Student: A tyrosine on a strand of the human sorting nexin-29 PX domain touches both chains of this antibody Fv. What does the site around it want from a binder?

The target is: ALINVWIPSVFLRGKAANAFHVYQVYIRIKDDEWNIYRRYTEFRSLHHKLQNKYPQVRAYNFPPKKAIGNKDAKFVEERRKQLQNYLRSVMNKVIQMVPEFAASPKKETLIQLMPFFVDITPPG

The starting antibody is: VH: EVQLVESGGGLVQPGGSLRLSCAASGFTFSTYSMNWVRQAPGKGLEWVGQIYGLLYDSTTHYAESVKGRFTISRDDSKNSLYLQMNSLKTEDTAVYYCARRDSSRFSRAYWGQGTTVTVSS VL: DIVMTQTPLSLSVTPGQPASISCKSSQSVVDDYGFSLFNWVLQKPGQSPQRLIYEIKNRDSGVPDRFSGSGSGTDFTLKISRVEAEDVGVYYCMQTLQGLTFGQGTKLEIK

Predicted complex (target, then binder):
């Protein structure tokens, strides 16, 4: 297909006590491919917004937050898989609900619909 | 295949104006930040300025040395980046490159071949 | 603005010998996700600049393993274990956190 999304890698970043995991999200739409880097809390924010816009998203499996042990390698790998499946479900929903995107998929259109997929960090 | 081709360079007198162009292909131009970088003869690389893509209203930023004299613009329908240079000085003599800003933290930077501007009386 | 300061500005190296280039940034180049947006760029004679290393130590595609990057905080180093004739050019450190800011360049020559 012309549209693909993966989470191929996870990185541990930040300083010791404030370390956090960053998920690499790979996107391909026709001739465009790019990567974005997102933390779990950004995925959760996306899920919250999408639930309000598309009620069917409430039924999608979204990995819950975890206060203790959330840096365990096994937990992080399972979360990576869950977030990947979640994003694939989201992409399928966008295709169903946005005919212009389905007929002519473009990076610009995806990014305008969901700024979560923007590859350039806004100025701070 | 990503390609960037600069044009519009030439000889101009101090105080004059010149407009450079950069034709882009092989990517969705409108969503990428673009940069101008220059290199004076025998000198190092100097960032001139940048323009963000559509999602950030194509906001521009400039090096102090060119602020107020140079203007960066883009025409996303023509996949083109522009540098309008006014009040040119001899120190603006350089090869000018357009560069696609790294769109992700680890993506490759892409550079054009450059176009030469000579400011001389 | 972030200032990148390179040393040395010139190196003359016998083929097969090592080379080392240092770069200091005036402030942190780490973004809000903890990635260091520090790069090494090579401009070979008569060519456009090309990226060699990104995020301090990661070699770009096609870059030989004799090139290695290291660093922490605001101090960074590029090493070439065995200089070859094809390595001639000007090496720049570059940050991409705020615009594109370059060091002064280090000209590498073969003796």
């Amino acid at each position: 297909a012309l549209i693909n999304v993966w989470i191929p890698s996870v990185f541990l970043r930040g300083k010791a006590a404030n370390a956090f995991h960053v998920y690499q999200v790979y996107i391909r739409i026709k001739d465009d491919e790019w990567n974005i880097y997102r933390r779990y809390t950004e995925f959760r924010s996306l899920h919250h917004k999408l639930q309000n816009k598309y009620p069917q998203v409430r039924a999608y499996n979204f990995p819950p937050k975890k206060a203790i042990g959330n840096k365990d390698a096994k937990f992080v790998e399972e979360r990576r898989k869950q977030l990947q499946n979640y994003l694939r479900s989201v992409m399928n929903k966008v295709i169903q609900m946005v005919p212009e995107f389905a007929a002519s998929p473009k990076k610009e259109t995806l990014i305008q619909l969901m700024p979560f997929f923007v590859d350039i960090t806004p100025p701070g | 295949e990503v390609q960037l081709v600069e044009s519009g360079g030439g000889l101009v007198q101090p105080g004059g104006s010149l407009r450079l162009s950069c034709a882009a292909s092989g990517f969705t131009f409108s969503t990428y930040s673009m940069n101008w970088v220059r290199q004076a003869p025998g000198k190092g690389l100097e960032w001139v300025g940048q323009i963000y893509g559509l999602l950030y209203d194509s906001t521009t930023h400039y090096a102090e040395s060119v602020k107020g004299r140079f203007t960066i613009s883009r025409d996303d329908s023509k996949n083109s980046l522009y540098l309008q240079m006014n009040s040119l000085k001899t120190e603006d003599t350089a090869v000018y490159y357009c560069a696609r800003r790294d769109s992700s933290r680890f993506s490759r930077a892409y550079w054009g071949q450059g176009t030469t501007v000579t400011v001389s009386s | 603005d972030i200032v990148m300061t390179q040393t040395p500005l010139s190196l003359s190296v016998t083929p097969g010998q090592p080379a080392s280039i240092s770069c200091k940034s005036s402030q942190s180049v780490v973004d809000d996700y903890g990635f260091s947006l520090f790069n090494w760029v090579l401009q070979k004679p008569g060519q456009s600049p090309q990226r060699l290393i990104y995020e301090i130590k990661n070699r770009d595609s096609g870059v030989p393993d004799r090139f290695s990057g290291s660093g922490s905080g605001t101090d960074f180093t590029l090493k070439i274990s065995r200089v070859e004739a094809e390595d001639v050019g000007v090496y720049y450190c570059m940050q991409t956190l705020q615009g594109l800011t370059f060091g002064q360049g280090t000209k590498l020559e073969i003796k």

Tutor: That is target Y37, which meets heavy-chain F106 and light-chain F35, numbering sequentially along each chain. The structures and binding effects here are all computed, so treat them as plausible guesses rather than measurements.

Student: What does heavy-chain T28S+S103E do?

Tutor: It is predicted to bind slightly more tightly and becomes the current lead. In CDR-H1, serine keeps threonine's hydrogen bonds to target D32. In CDR-H3, the longer glutamate reaches target I120 as well as D119. Either mutation could be responsible.

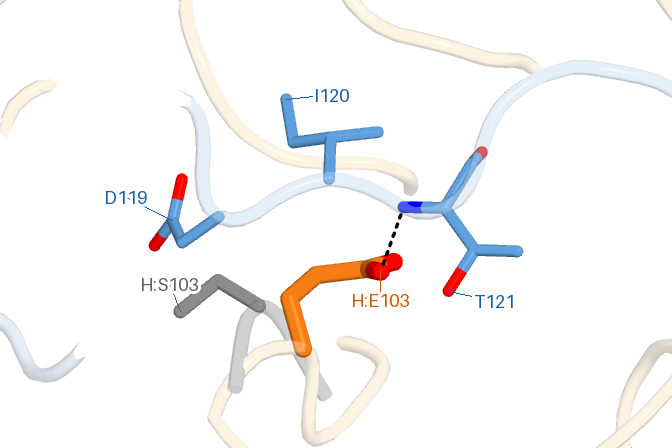
Heavy-chain S103E is shown near target D119, I120 and T121, with the old side chain gray, the new one orange and target residues blue. In every panel, a dashed line is a polar contact in that particular model; the text counts only contacts that most of the models share.

Student: And heavy-chain T31V+E103I?

Tutor: Predicted binding is about the same, so neither is kept. Valine gives up threonine's hydrogen bond to target K107 but adds nonpolar contact with I111, perhaps an even trade. Isoleucine lies against target D119 and I120, as glutamate does.

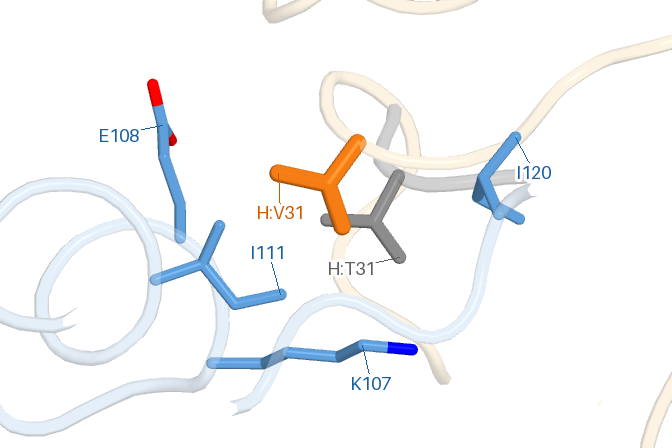
Heavy-chain T31V is shown with target K107, E108 and I111.

Student: What about heavy-chain R101G?

Tutor: It is computed to be neutral, and the current lead stays. Arginine only grazes target T121 and glycine has no lasting contact, so there seems little to lose.

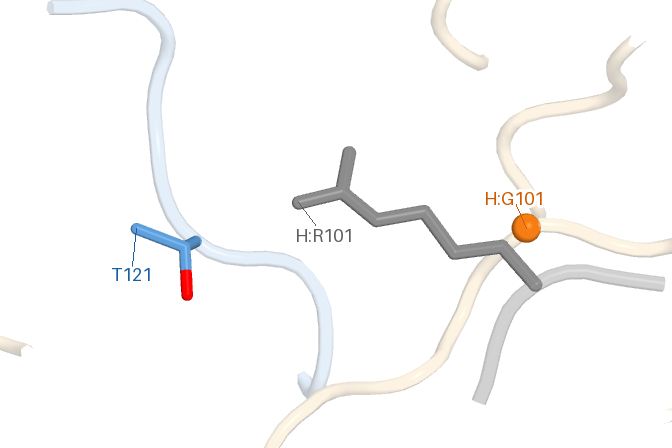
Heavy-chain R101G appears beside target T121.

Student: How does heavy-chain S28Y + light-chain F35W fare?

Tutor: It is predicted to bind far more weakly, with no reliable placement on the target. The serine hydrogen-bonds to target D32, and the phenylalanine nestles among target F11, R13, V22 and Y37. Either larger replacement might crowd its site.

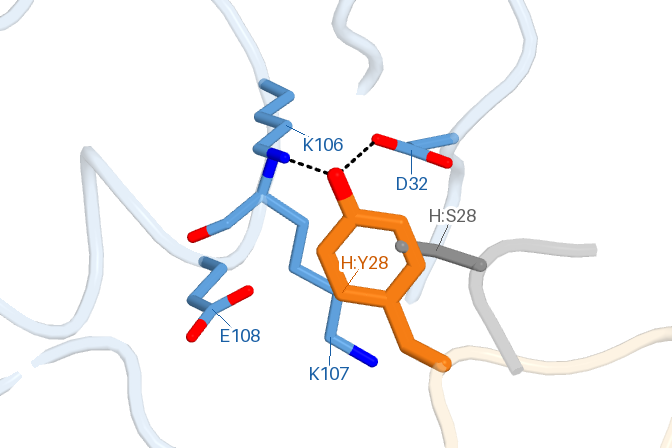
Heavy-chain S28Y is drawn with target D32, K107 and E108.

Student: And heavy-chain T31V+L54F?

Tutor: A slight predicted gain makes this the current lead. Valine again trades the bond to target K107 for contact with I111. In CDR-H2, leucine hardly reaches target E108, whereas phenylalanine rests against E108 and Q112. Together they may cover this helix better.

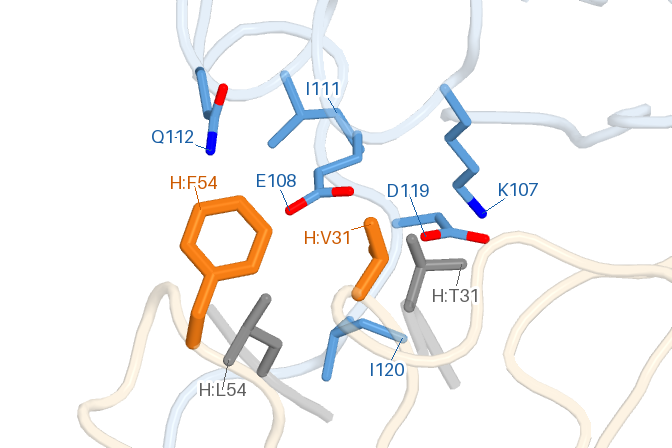
Heavy-chain T31V+L54F is shown with target K107, E108, I111 and Q112.

Student: What happens with heavy-chain F106N?

Tutor: Predicted binding hardly changes, and phenylalanine stays. Its ring lies against target Q24 and N35 in the current lead, while asparagine just brushes Y37. Heavy-chain S104 picks up contact with target N35, which may compensate.

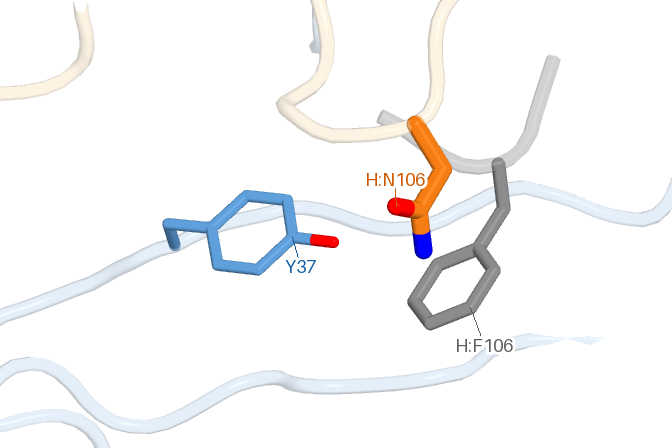
Heavy-chain F106N is overlaid near target Y37.

Student: What about heavy-chain S28D+Y52W?

Tutor: That is a large predicted loss, leaving the binding geometry uncertain. Aspartate would put a negative charge where serine bonds to acidic target D32. Tryptophan might not fit where tyrosine meets target I120 and P123. The two effects cannot be separated.

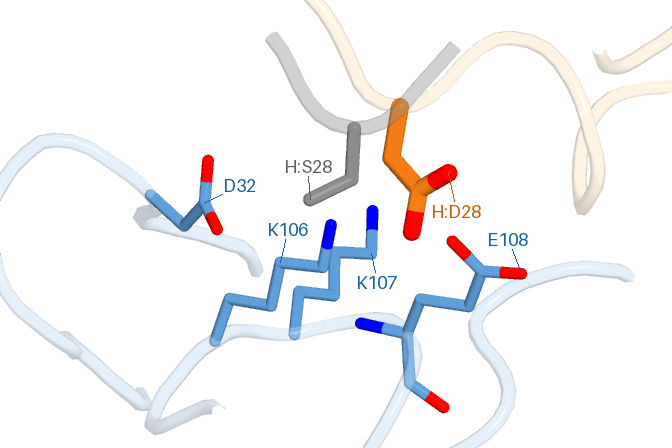
Heavy-chain S28D appears with target D32, K107 and E108.

Student: And heavy-chain R101I+F106N?

Tutor: The pair is computed to be neutral and is not carried forward. Isoleucine loses arginine's faint contact with target I120 and T121, and asparagine only skims Q24, N35 and Y37. Neither original side chain seems essential here.

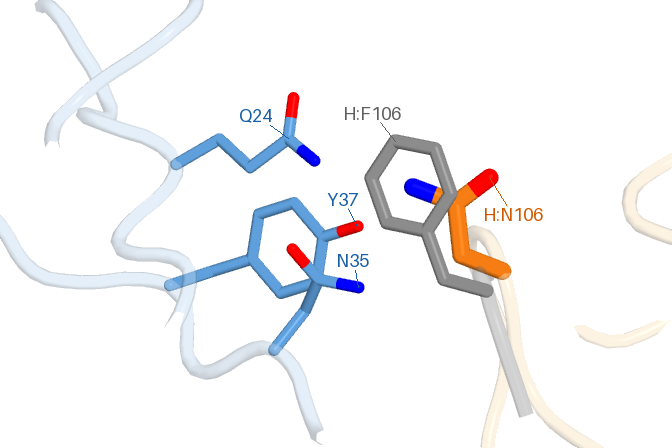
Heavy-chain F106N is shown with target Q24, N35 and Y37.

Student: How about heavy-chain E103I + light-chain K57S?

Tutor: Predicted binding stays level, so the current lead stands. Isoleucine cannot make glutamate's hydrogen bond to the target T121 backbone, but lies along D119, I120 and T121. Heavy-chain R101 bonds to that backbone instead. Light-chain position 57 makes no stable contact either way.

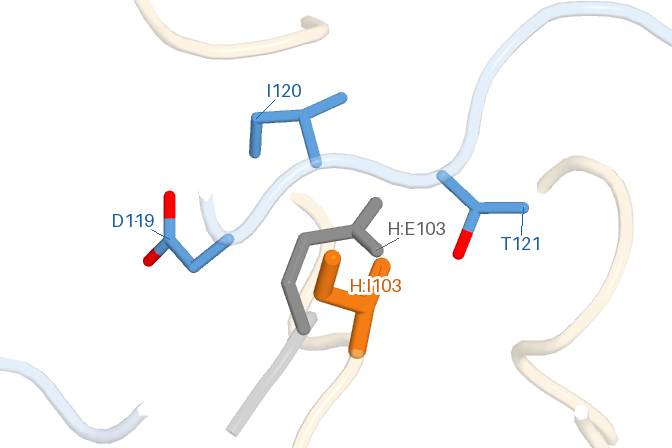
Heavy-chain E103I is drawn beside target D119, I120 and T121.

Student: What does heavy-chain F54K+R101T do?

Tutor: It is predicted to bind more weakly. Lysine forms a salt bridge with target E108, but the ring's packing against E108 and Q112 goes, and heavy-chain V31 and L55 lose target I111. Covering the helix may matter more than pairing charges, though the threonine, which lacks arginine's glancing contacts, could also contribute.

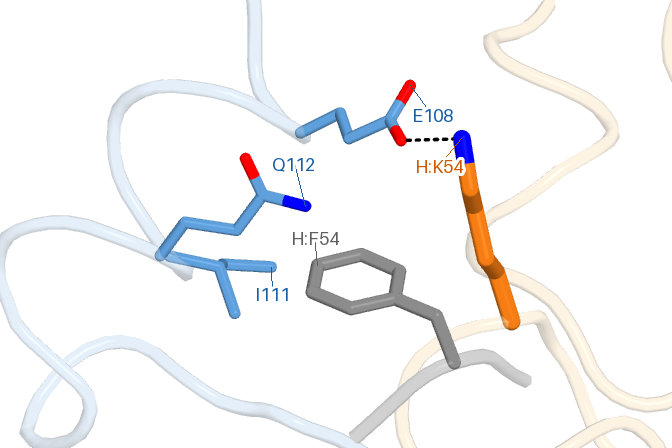
Heavy-chain F54K appears with target E108, I111 and Q112.

Student: And heavy-chain E103I alone?

Tutor: It is computed to be unfavorable. The hydrogen bond to the target T121 backbone disappears again, now without heavy-chain R101 stepping in. Heavy-chain D102 also comes close to target D119, a like charge. Both changes may outweigh isoleucine's extra packing.

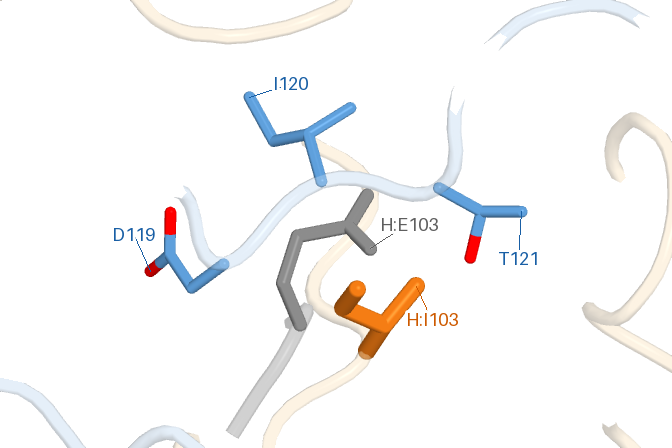
Heavy-chain E103I is shown against target D119, I120 and T121.

Student: What about heavy-chain E103Y?

Tutor: Predicted binding is far weaker, and no dependable arrangement emerges. A bulky ring presumably cannot copy the way flexible glutamate fits against target I120 while bonding to the T121 backbone.

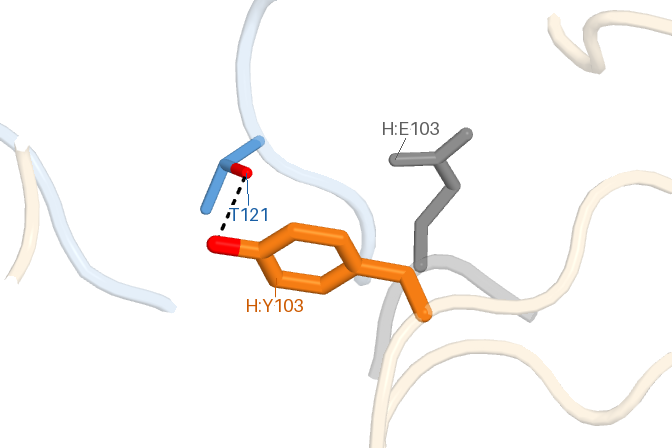
Heavy-chain E103Y is overlaid near target T121.

Student: And heavy-chain S28Q?

Tutor: This mutation alone brings a large predicted loss. The complex is too uncertain to read new contacts from. Serine and threonine both bond to target D32, so I infer that this spot suits a short hydroxyl side chain, and that glutamine, though polar, is too long.

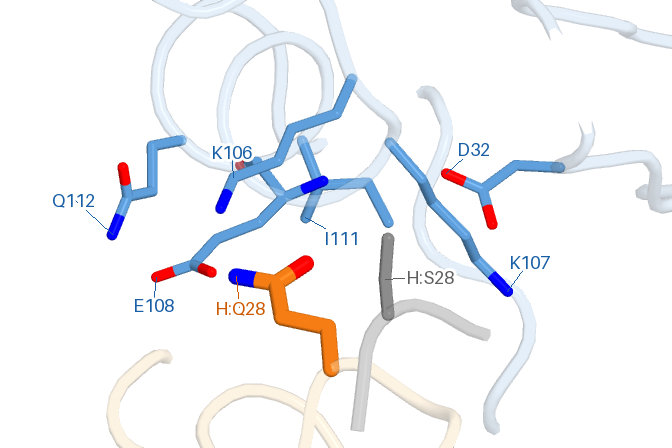
Heavy-chain S28Q is drawn with target D32, K107 and E108.

Student: How does heavy-chain S28Y+Y32F fare?

Tutor: It is computed to be strongly unfavorable, without a trustworthy bound structure. Tyrosine replaces the small serine beside target D32, while phenylalanine lacks the hydroxyl that probably bonds to target K107. Bulk at heavy-chain position 28 might suffice to explain it, so the cost of the second mutation is unknown.

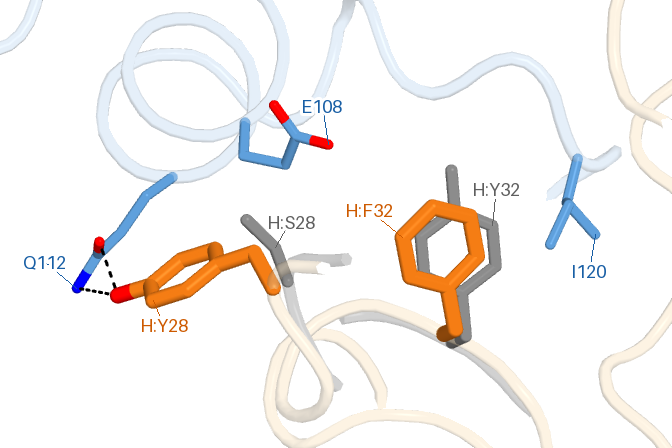
Heavy-chain S28Y+Y32F is overlaid with target E108, Q112 and I120.

Student: What about heavy-chain R105W+F106H?

Tutor: It is predicted to bind far more weakly, and its placement is unresolved. In the current lead, the arginine lies against target F11 and Y37, and the phenylalanine against Q24 and N35. Changing both may spoil CDR-H3's fit to these strands.

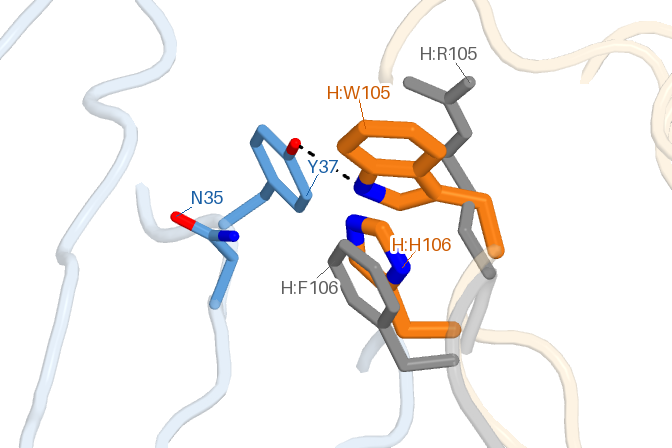
Heavy-chain R105W+F106H is overlaid near target N35 and Y37.

Student: And heavy-chain A109D + light-chain D32K?

Tutor: Predicted binding is stronger, and this becomes the current lead. Direct contacts do not explain it: before and after, heavy-chain position 109 has no stable target partner and light-chain position 32 only grazes target F20. The effect may be indirect, since heavy-chain S104 gains contact with target N35 and light-chain Y33 bonds to the target Y37 backbone.

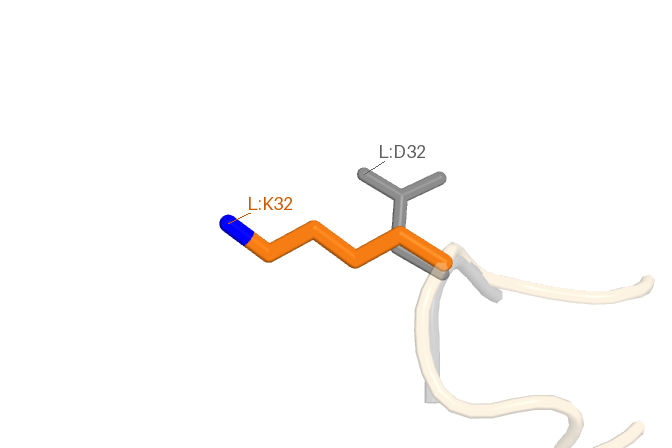
Light-chain D32K is shown with no target residue close enough to draw.

Student: What does heavy-chain R101L do?

Tutor: It gives a predicted loss. Neither side chain holds a target contact, and glycine and isoleucine are tolerated in earlier designs, so the contacts leave this unexplained.

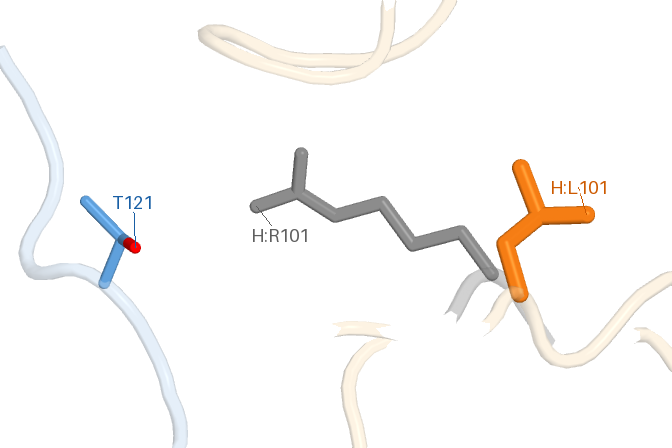
Heavy-chain R101L appears with target T121.

Student: And heavy-chain F106R?

Tutor: It is predicted to bind more tightly and becomes the current lead. Phenylalanine at this stage rests against target Y37, whereas arginine hydrogen-bonds to it and lies against target F11. A long side chain with a polar tip seems to suit these aromatics, offering reach that asparagine lacks. The gain comes despite light-chain E55 losing its salt bridge to target R13.

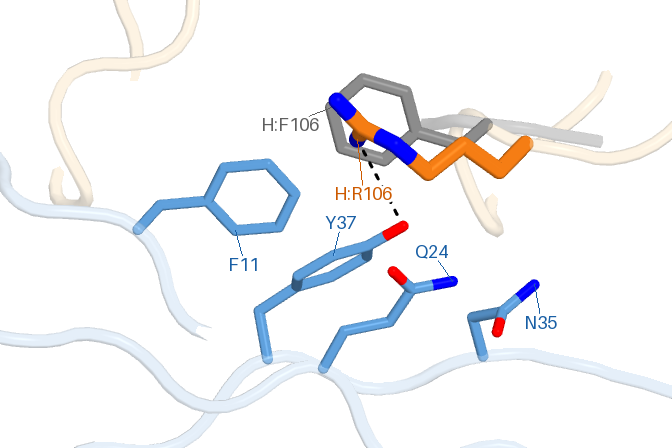
Heavy-chain F106R is shown with target F11, Q24, N35 and Y37.

Student: What about heavy-chain S104Y+R106K?

Tutor: Predicted binding is weaker. Serine fits against target W34 and N35 and hydrogen-bonds with the N35 backbone, Y37 and D119, while tyrosine merely leans on Y37. Lysine loses arginine's hold on target F11 and Y37, only brushing E33 and N35. Heavy-chain S28 and Y32 also lose their bonds to target D32. Either mutation could be at fault.

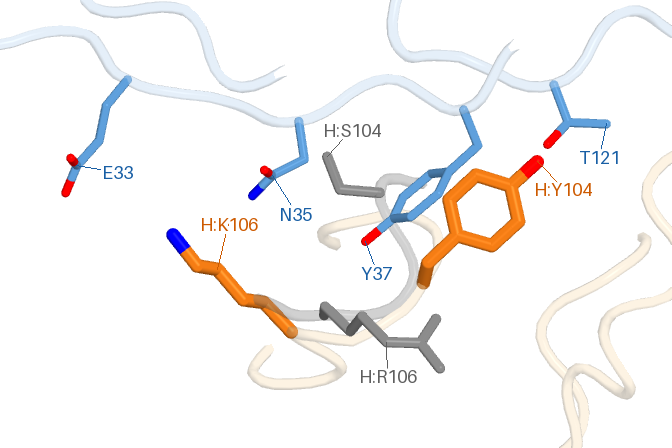
Heavy-chain S104Y+R106K is overlaid with target E33, N35, Y37 and T121.

Student: Which design comes out best overall?

Tutor: The one carrying heavy-chain T28S+T31V+L54F+S103E+F106R+A109D and light-chain D32K. It is predicted to bind far more tightly than the start, with moderate confidence in its modelled interface.

Its sequence is: VH: EVQLVESGGGLVQPGGSLRLSCAASGFSFSVYSMNWVRQAPGKGLEWVGQIYGFLYDSTTHYAESVKGRFTISRDDSKNSLYLQMNSLKTEDTAVYYCARRDESRRSRDYWGQGTTVTVSS VL: DIVMTQTPLSLSVTPGQPASISCKSSQSVVDKYGFSLFNWVLQKPGQSPQRLIYEIKNRDSGVPDRFSGSGSGTDFTLKISRVEAEDVGVYYCMQTLQGLTFGQGTKLEIK

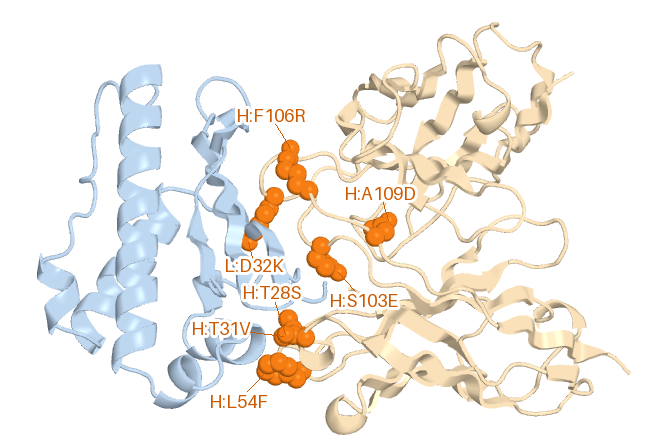
The whole complex shows the target in pale blue and the antibody in pale orange, with side chains that differ from the start as orange spheres.

Student: So what does this target want?

Tutor: On the target strands around Y37, the predictions favor aromatic packing mixed with hydrogen bonds. Light-chain Y33 and F35 supply rings, and heavy-chain S104, R105 and R106 supply a small hydroxyl and two long polar side chains. Of these, only heavy-chain R106 has an individually isolated benefit.

Along the target helix from K107 to Q112, they favor nonpolar cover from heavy-chain V31, F54 and L55, with heavy-chain S28 and Y32 bonding to nearby target D32. On the target loop from V118 to P123, heavy-chain Y52 and Y56 provide rings, and glutamate is preferred to isoleucine or tyrosine at heavy-chain position 103. Heavy-chain D109 with light-chain K32 is also favored, for unclear reasons.

The predictions argue most clearly against glutamine at heavy-chain position 28 and tyrosine at 103, and also against leucine at 101. With less certainty, because those mutations come in pairs, they disfavor an acid or ring at heavy-chain 28, lysine at 54, and bulkier residues at heavy-chain 52, 104 and 105 or light-chain 35.